# Minibinder design review: a DUF1844 domain-containing protein

An arginine stood out on the largely helical site of this target, a DUF1844 domain-containing protein from unclassified Hyphomicrobiales. In the starting complex it served as both a packing surface for a binder leucine and a charge partner for a binder aspartate.

Target sequence: MTENTNDKNAGWQIAVEALLIEMMLRSACSESDPQSALTSLGVLALDNIGNDEGEPKSQEKRDAVRVIGDLMRRAKEEMTALDP

Starting minibinder, 68 residues: SNPVVEAVERLRGSGLSPNALFDELLDILDLNAAIPDPADADEGYEAIQSFVRGVAMPAFADIAARLR

Computed backbone of the complex, before any changes:
Amino acid sequence: MTENTNDKNAGWQIAVEALLIEMMLRSACSESDPQSALTSLGVLALDNIGNDEGEPKSQEKRDAVRVIGDLMRRAKEEMTALDP
Amino acid sequence: SNPVVEAVERLRGSGLSPNALFDELLDILDLNAAIPDPADADEGYEAIQSFVRGVAMPAFADIAARLR
């Protein structure tokens, strides 16, 4: 795992997460209630993980849930900074 | 005995607004991430998914469908 996933995967993850947060903000802020929309994005992502074929590997599912939580938190923090 | 299961059950009965649900859901996700025993963490994960499927998705169906 470490020999082929080290710095390259970390850089890719950082870039993808940054883009995802901006897309979450754009989508949520287009709604009449951006906070409710942001909650809905998180709920939708969690629901999709529960329906994924990878059900047997619970650690992968737990890691995905943690990442979704991190993205939700970071998107809310940026949303608040834009409109205090 | 599982803190995530207990928190989900508390949340299930609370009738929270969408914004309050956001904060409570994040706290529950953090609690589950901190569970050291894999079996307990998996139990917590299943409780979260049951809540998402049965309560959260129906409650946000309109907005979720637009954002999908």

All structures and effects on binding described here were computed, and none was measured in a laboratory.

The binder's second helix ran past that arginine, Arg73, and the target's nearby Met72 and Lys76. Its third helix followed the target from Arg62 across Val43 to Ser36. Each design was ranked against the parent sequence, meaning the best one up to that point, and its mutations were carried forward only if it ranked higher. Mutations always refer to the binder.

## The hydrophobic faces of the second and third helices

The first design combined L26W and F60N, and what happened to predicted binding was that it fell sharply. In the parent, binder Leu26 had rested against target Gly69, Met72 and Arg73, while binder Phe60 covered target Thr39 and Ser40. The variant could not be placed reliably on the target. Tryptophan may have been too bulky, or asparagine too small and polar to replace a ring, but the two effects could not be separated.

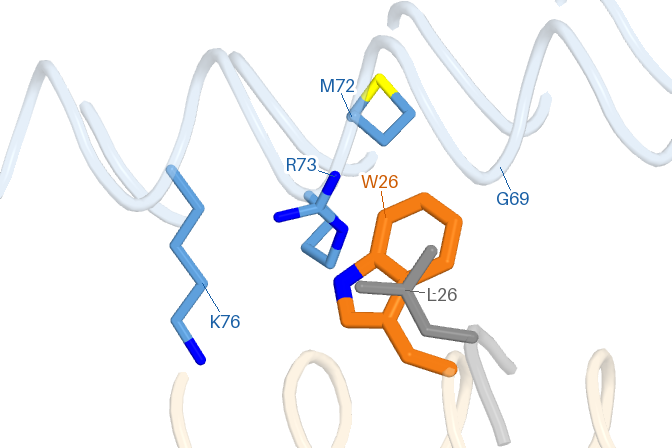
L26W is shown with the old side chain in gray, the new one in orange, and target Gly69, Met72, Arg73 and Lys76 in blue. The close-ups each come from a single predicted structure, whose polar contacts are dashed; the text counts only contacts that most of the models share.

Basically, V52K with I63F pushed predicted binding far downward. Binder Val52 had lain against target Leu46 and Asp47, and binder Ile63 against target Ser36, Ala37 and Ser40. No dependable complex emerged. A charge beside the target's leucine and a large ring against its small residues were both plausible costs.

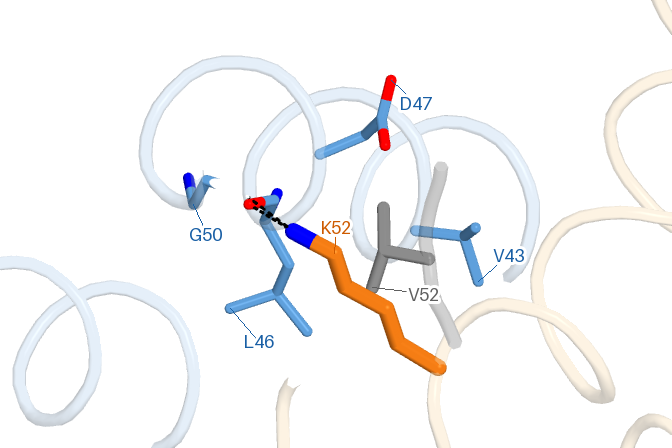
V52K is shown with target Val43, Leu46, Asp47 and Gly50.

Swapping in M57H left an about equally good binder in the prediction, and the parent was retained. Binder Met57 had reached target Val43, Leu44 and Asp47, whereas histidine met only Val43. Contacts also shifted at the start of the binder's second helix. The full reach of methionine appeared dispensable.

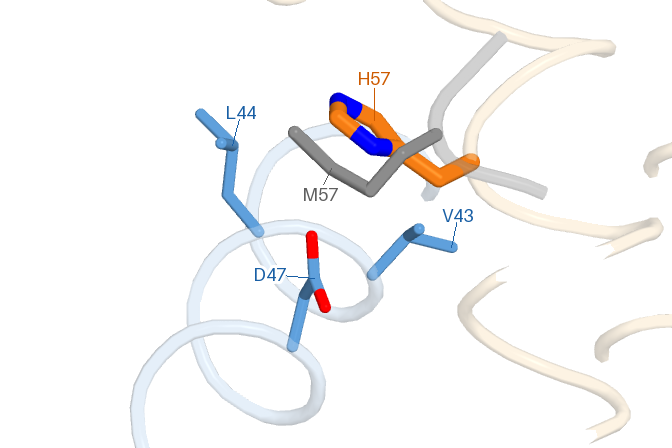
M57H is shown with target Val43, Leu44 and Asp47.

## The rim and the second helix

The variant carrying P38N and R68M was predicted to be affinity-preserving, and neither mutation was kept. Binder position 38 only grazed target Arg62 with either side chain. Binder Arg68 had brushed target Leu44 and Asp47, and methionine found no lasting partner. A new salt bridge from binder Asp37 to target Arg62 brought no net benefit, and both mutated positions seemed peripheral.

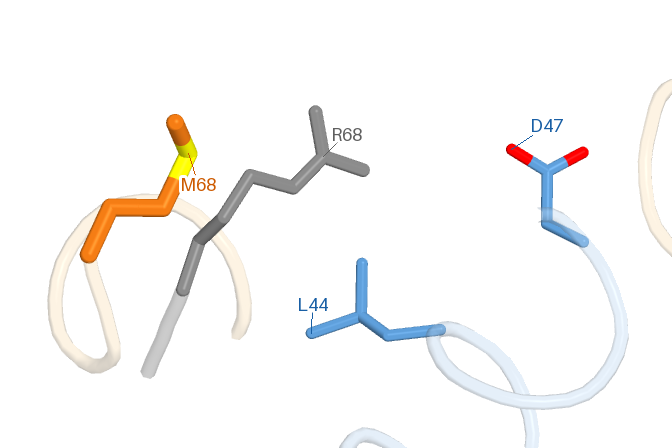
R68M is shown with target Leu44 and Asp47.

Next assessed was the F22S and P38Q variant, whose modelled binding was weaker than the parent's. Binder Phe22 had spanned two target helices, touching Leu38 and Thr39 on one and Met72 and Lys76 on the other. Serine hydrogen-bonded to Thr39 and Lys76 but gave up Leu38 and Met72, while binder Gln38 stayed at the margin. Lost nonpolar packing was the likelier cause, although F22S was not tested alone.

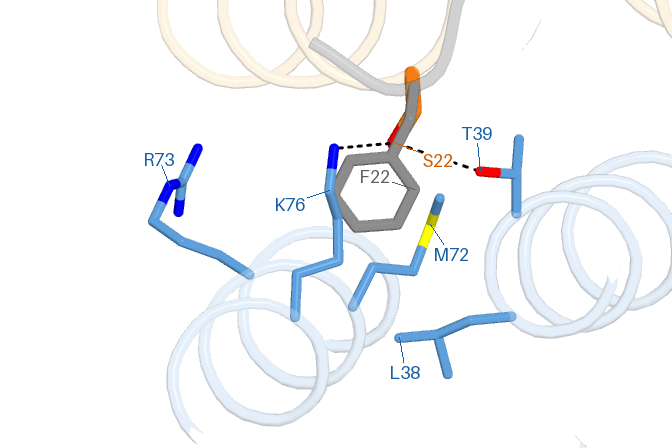
F22S is shown with target Leu38, Thr39, Met72, Arg73 and Lys76.

What happened with L26F and R66I was that computed binding dropped steeply, leaving no trustworthy arrangement of the chains. Phenylalanine put a ring where binder Leu26 had fitted against target Gly69, Met72 and Arg73. Isoleucine removed the charge that let binder Arg66 pair with target Glu31. Crowding, the missing salt bridge or both could have been responsible.

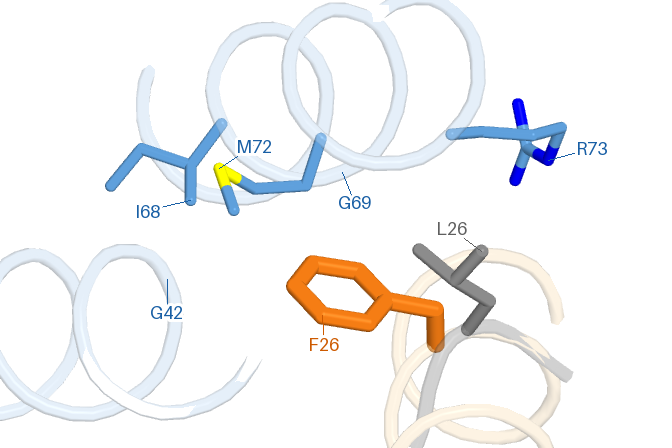
L26F is shown with target Gly42, Ile68, Gly69, Met72 and Arg73.

## The patches around target Ser36 and Val65

I63R pushed predicted binding far upward, and this design became the parent sequence. Arginine touched the same target residues as isoleucine had: Ser36, Ala37 and Ser40. Elsewhere, binder Asn19 gained hydrogen bonds to target Ser36 and Thr39, and binder Phe22 reached target Gly42, while binder Pro18 and Leu21 lost their hold. This rather polar patch may have suited isoleucine poorly, though the local contacts did not explain so large a gain.

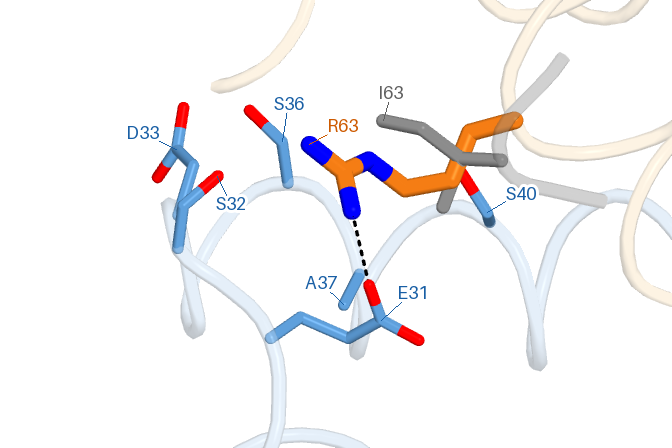
I63R is shown with target Glu31, Ser32, Asp33, Ser36, Ala37 and Ser40.

Swapping in L29I and R63P left expected binding about where it was, so the Arg63 parent stayed. Binder Ile29 kept the leucine's contact with target Val65 and added target Leu46, while binder Pro63 made no consistent contact. Arginine therefore seemed replaceable, although a gain at position 29 could have hidden a loss from proline, which usually strains a helix.

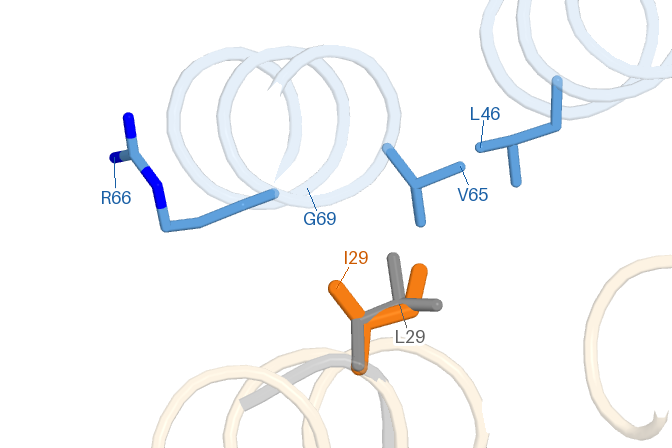
L29I is shown with target Leu46, Val65, Arg66 and Gly69.

## The surroundings of target Arg73

The D30T and M57N variant was predicted to be strongly affinity-lowering. Binder Asp30 had formed a salt bridge with target Arg73, despite lying near the like charge of target Asp70. Binder Met57 had covered target Val43, Leu44 and Asp47. With no reliable complex to inspect, the damage could have come from the lost charge, the short polar asparagine or their combination.

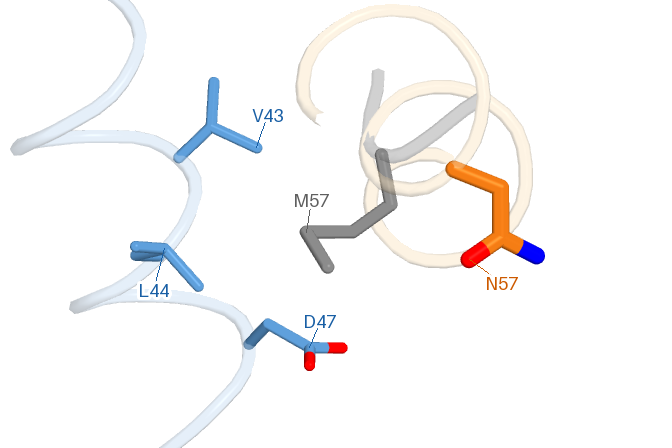
M57N is shown with the variant laid onto the parent's pose, beside target Val43, Leu44 and Asp47.

For the L26E and D30T variant, modelled binding was far weaker than the parent's, and its placement was again uncertain. Binder Leu26 had nestled against target Gly69 and Arg73, with a backbone hydrogen bond to the latter. Glutamate offered a negative charge near the one that D30T removed, but apparently could not stand in for a nonpolar contact and a separate salt bridge.

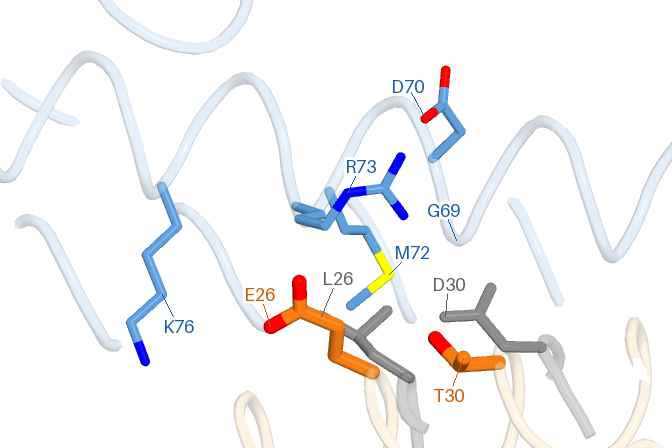
L26E and D30T are shown with target Gly69, Asp70, Met72, Arg73 and Lys76.

## The third helix along target Val43 and Ser40

What happened with A56I alone was that predicted binding went down a long way. Isoleucine touched target Val43, as alanine had, but binder Tyr45, Val52 and Met57 lost contact with target Arg62, Asp47 and Leu44, respectively. A new salt bridge from binder Arg53 to target Asp47 did not compensate. Isoleucine branches right beside the backbone, and that rigid bulk may have unseated the helix.

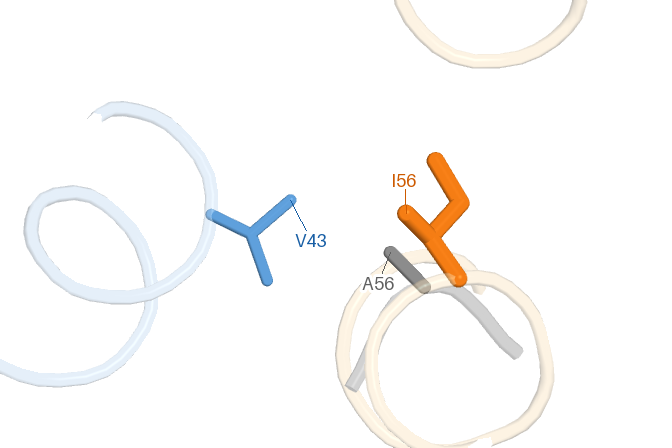
A56I is shown with target Val43.

Basically, V52I with R63E moved computed binding nowhere, and the parent was unchanged. Binder Ile52 kept the valine's contacts with target Leu46 and Asp47. Binder Glu63 occupied the arginine's patch and hydrogen-bonded to the backbone of target Ala37, though it lay near the like charge of target Glu31. Tolerance of this reversal suggested that position 63 did not need a positive charge.

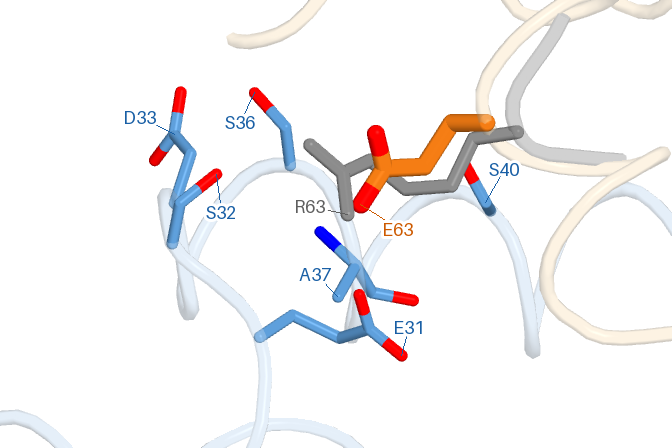
R63E is shown with target Glu31, Asp33, Ser36, Ala37 and Ser40.

Swapping in A56L and R63E left a stronger predicted binder, and both mutations entered the parent sequence. Binder Leu56 sat on target Val43 as alanine had, while binder Glu63 retained only target Ser36 from the arginine's patch. Leucine branches farther from the backbone than isoleucine and favors helices, so it may have covered the valine without disturbing its neighbors. The preceding design made A56L the likelier contributor, but did not isolate it.

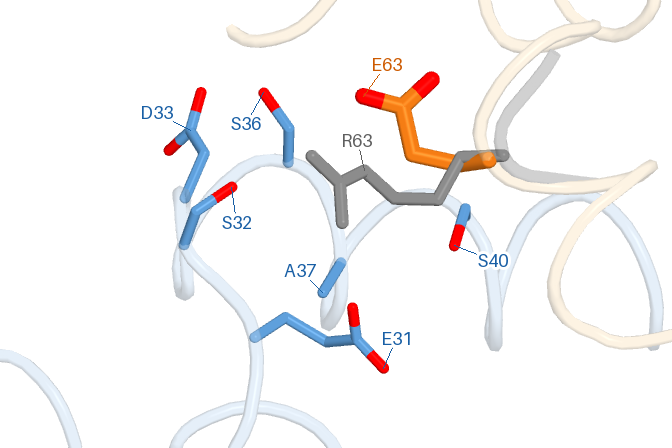
R63E is shown beside target Glu31, Ser32, Asp33, Ser36, Ala37 and Ser40.

## The second helix between target Thr39 and Arg73

Variant F22Y was computed to be affinity-lowering. Tyrosine preserved the phenylalanine's contacts with target Thr39, Gly42, Val43 and Met72, but lost target Lys76. Its hydroxyl may have been awkward to accommodate between the target's helices. Together with the serine design, this pointed to a preference for a plain nonpolar ring.

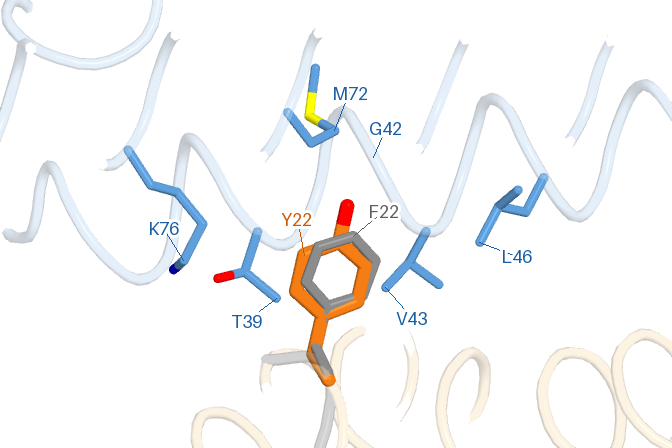
F22Y is shown with target Thr39, Gly42, Val43, Leu46, Met72 and Lys76.

When L26A and D42S were assessed together, predicted binding was far weaker than the parent's. Binder Ala26 kept the backbone hydrogen bond to target Arg73 but lost the leucine's packing against Gly69 and Arg73. Binder Ser42 only skimmed target Ser58 and Arg62, where aspartate had made a salt bridge to Arg62. Each mutation removed an interaction, so neither could take the blame alone.

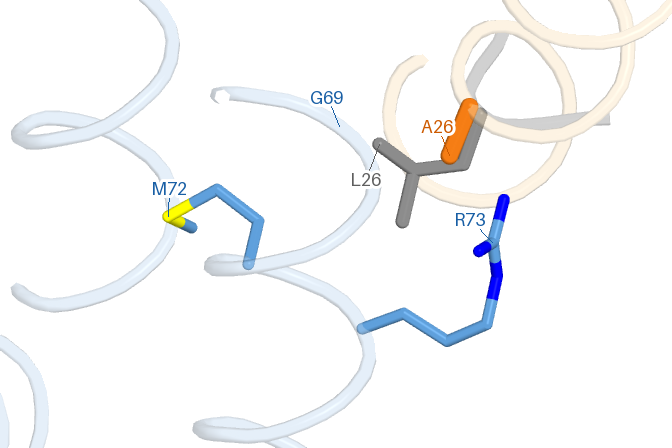
L26A is shown with target Gly69, Met72 and Arg73.

What happened with N19D was that expected binding went down. Binder Asn19 had hydrogen-bonded to target Ser36 and Thr39, whereas aspartate held only Thr39. Binder Ala64 also slipped away from target Leu44. An amide can both donate and accept hydrogen bonds, which probably served these hydroxyl-bearing residues better than a carboxylate that only accepts.

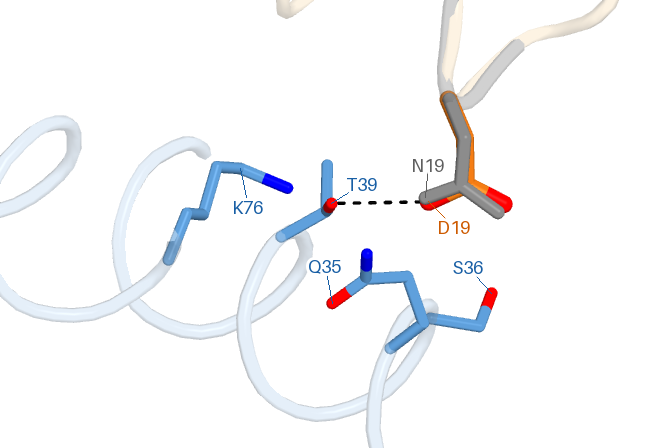
N19D is shown with target Gln35, Ser36, Thr39 and Lys76.

## Target Val65 and the stretch from Leu44 to Asn51

L29I with A64I pushed modelled binding upward, and the pair was carried forward. Binder position 29 still met target Val65, and binder position 64 still met target Leu44. The larger side chain at 64 may have buried more of that leucine, but the unchanged partners did not reveal which mutation helped.

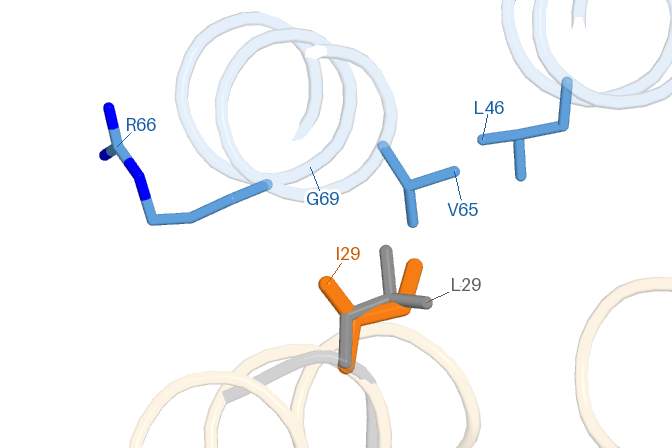
L29I is shown beside target Leu46, Val65, Arg66 and Gly69.

Swapping in M57L left a binder predicted to be about as good as the parent, so methionine stayed. Leucine kept target Val43 and Asp47 but no longer reached target Leu44. As with histidine, losing that contact appeared to cost little while Val43 remained covered.

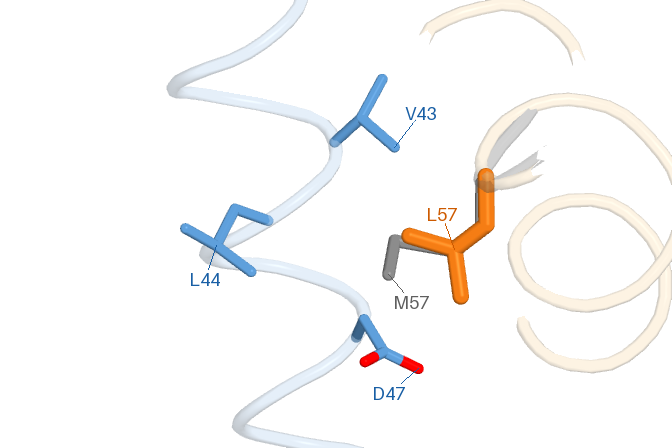
M57L is shown with target Val43, Leu44 and Asp47.

The Q49V and R53K variant was predicted to be affinity-preserving and was not adopted. Binder Gln49 had hydrogen-bonded to the backbone of target Leu46, whereas valine leaned on target Gly50. Binder Arg53 had hardly reached target Asp47, but lysine formed a salt bridge with it and hydrogen-bonded to its backbone and to target Asn51. These gains may have offset the lost bond, or been worth little in competition with water.

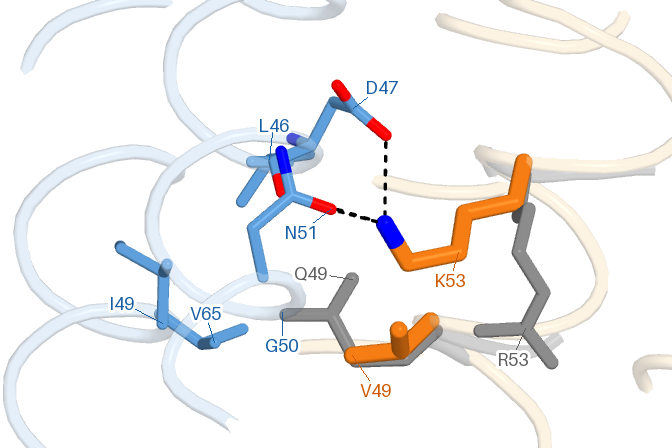
Q49V and R53K are shown with target Leu46, Asp47, Ile49, Gly50, Asn51 and Val65.

## The whole interface

The best design was the one that added L29I and A64I to the parent carrying Leu56 and Glu63. It differed from the start by L29I, A56L, I63E and A64I, ranked far above it in predicted binding, and had a confidently modelled interface.

Final sequence: SNPVVEAVERLRGSGLSPNALFDELLDIIDLNAAIPDPADADEGYEAIQSFVRGVLMPAFADEIARLR

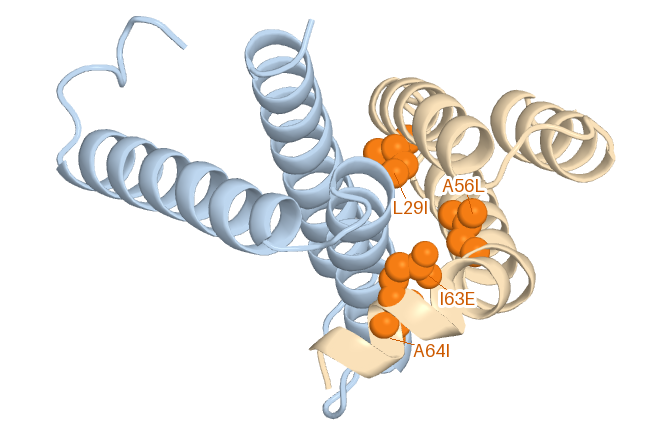
The final complex is shown with the target in pale blue, the binder in pale orange, and the side chains that differ from the start as orange spheres.

On the binder's second helix, the predictions favored an amide at 19 for target Ser36 and Thr39, and phenylalanine at 22 between the target's helices. They also favored leucine at 26 against target Gly69 and Arg73, an aliphatic residue at 29 on target Val65, and aspartate at 30. Every design that altered 26 or 30 fared far worse, though always with a second mutation present. In the final model, binder Asp27 and Asp30 paired with target Arg73, binder Asp23 with target Lys76, binder Asp42 with target Arg62, and binder Arg66 with target Glu31.

On the third helix, the predictions favored a largely nonpolar face over target Thr39, Val43, Leu44 and Leu46. That meant valine or isoleucine at 52, leucine at 56, phenylalanine at 60 and isoleucine at 64, with methionine, leucine or histidine acceptable at 57. Position 63 accepted a polar side chain of either charge.

The clearest things to avoid, on the evidence of single mutations, were isoleucine at binder positions 56 and 63, tyrosine at 22 and aspartate at 19. Paired mutations argued more tentatively against serine at 22, lysine at 52, asparagine at 57 or 60, phenylalanine at 63, and removing the binder's charges at 30, 42 or 66.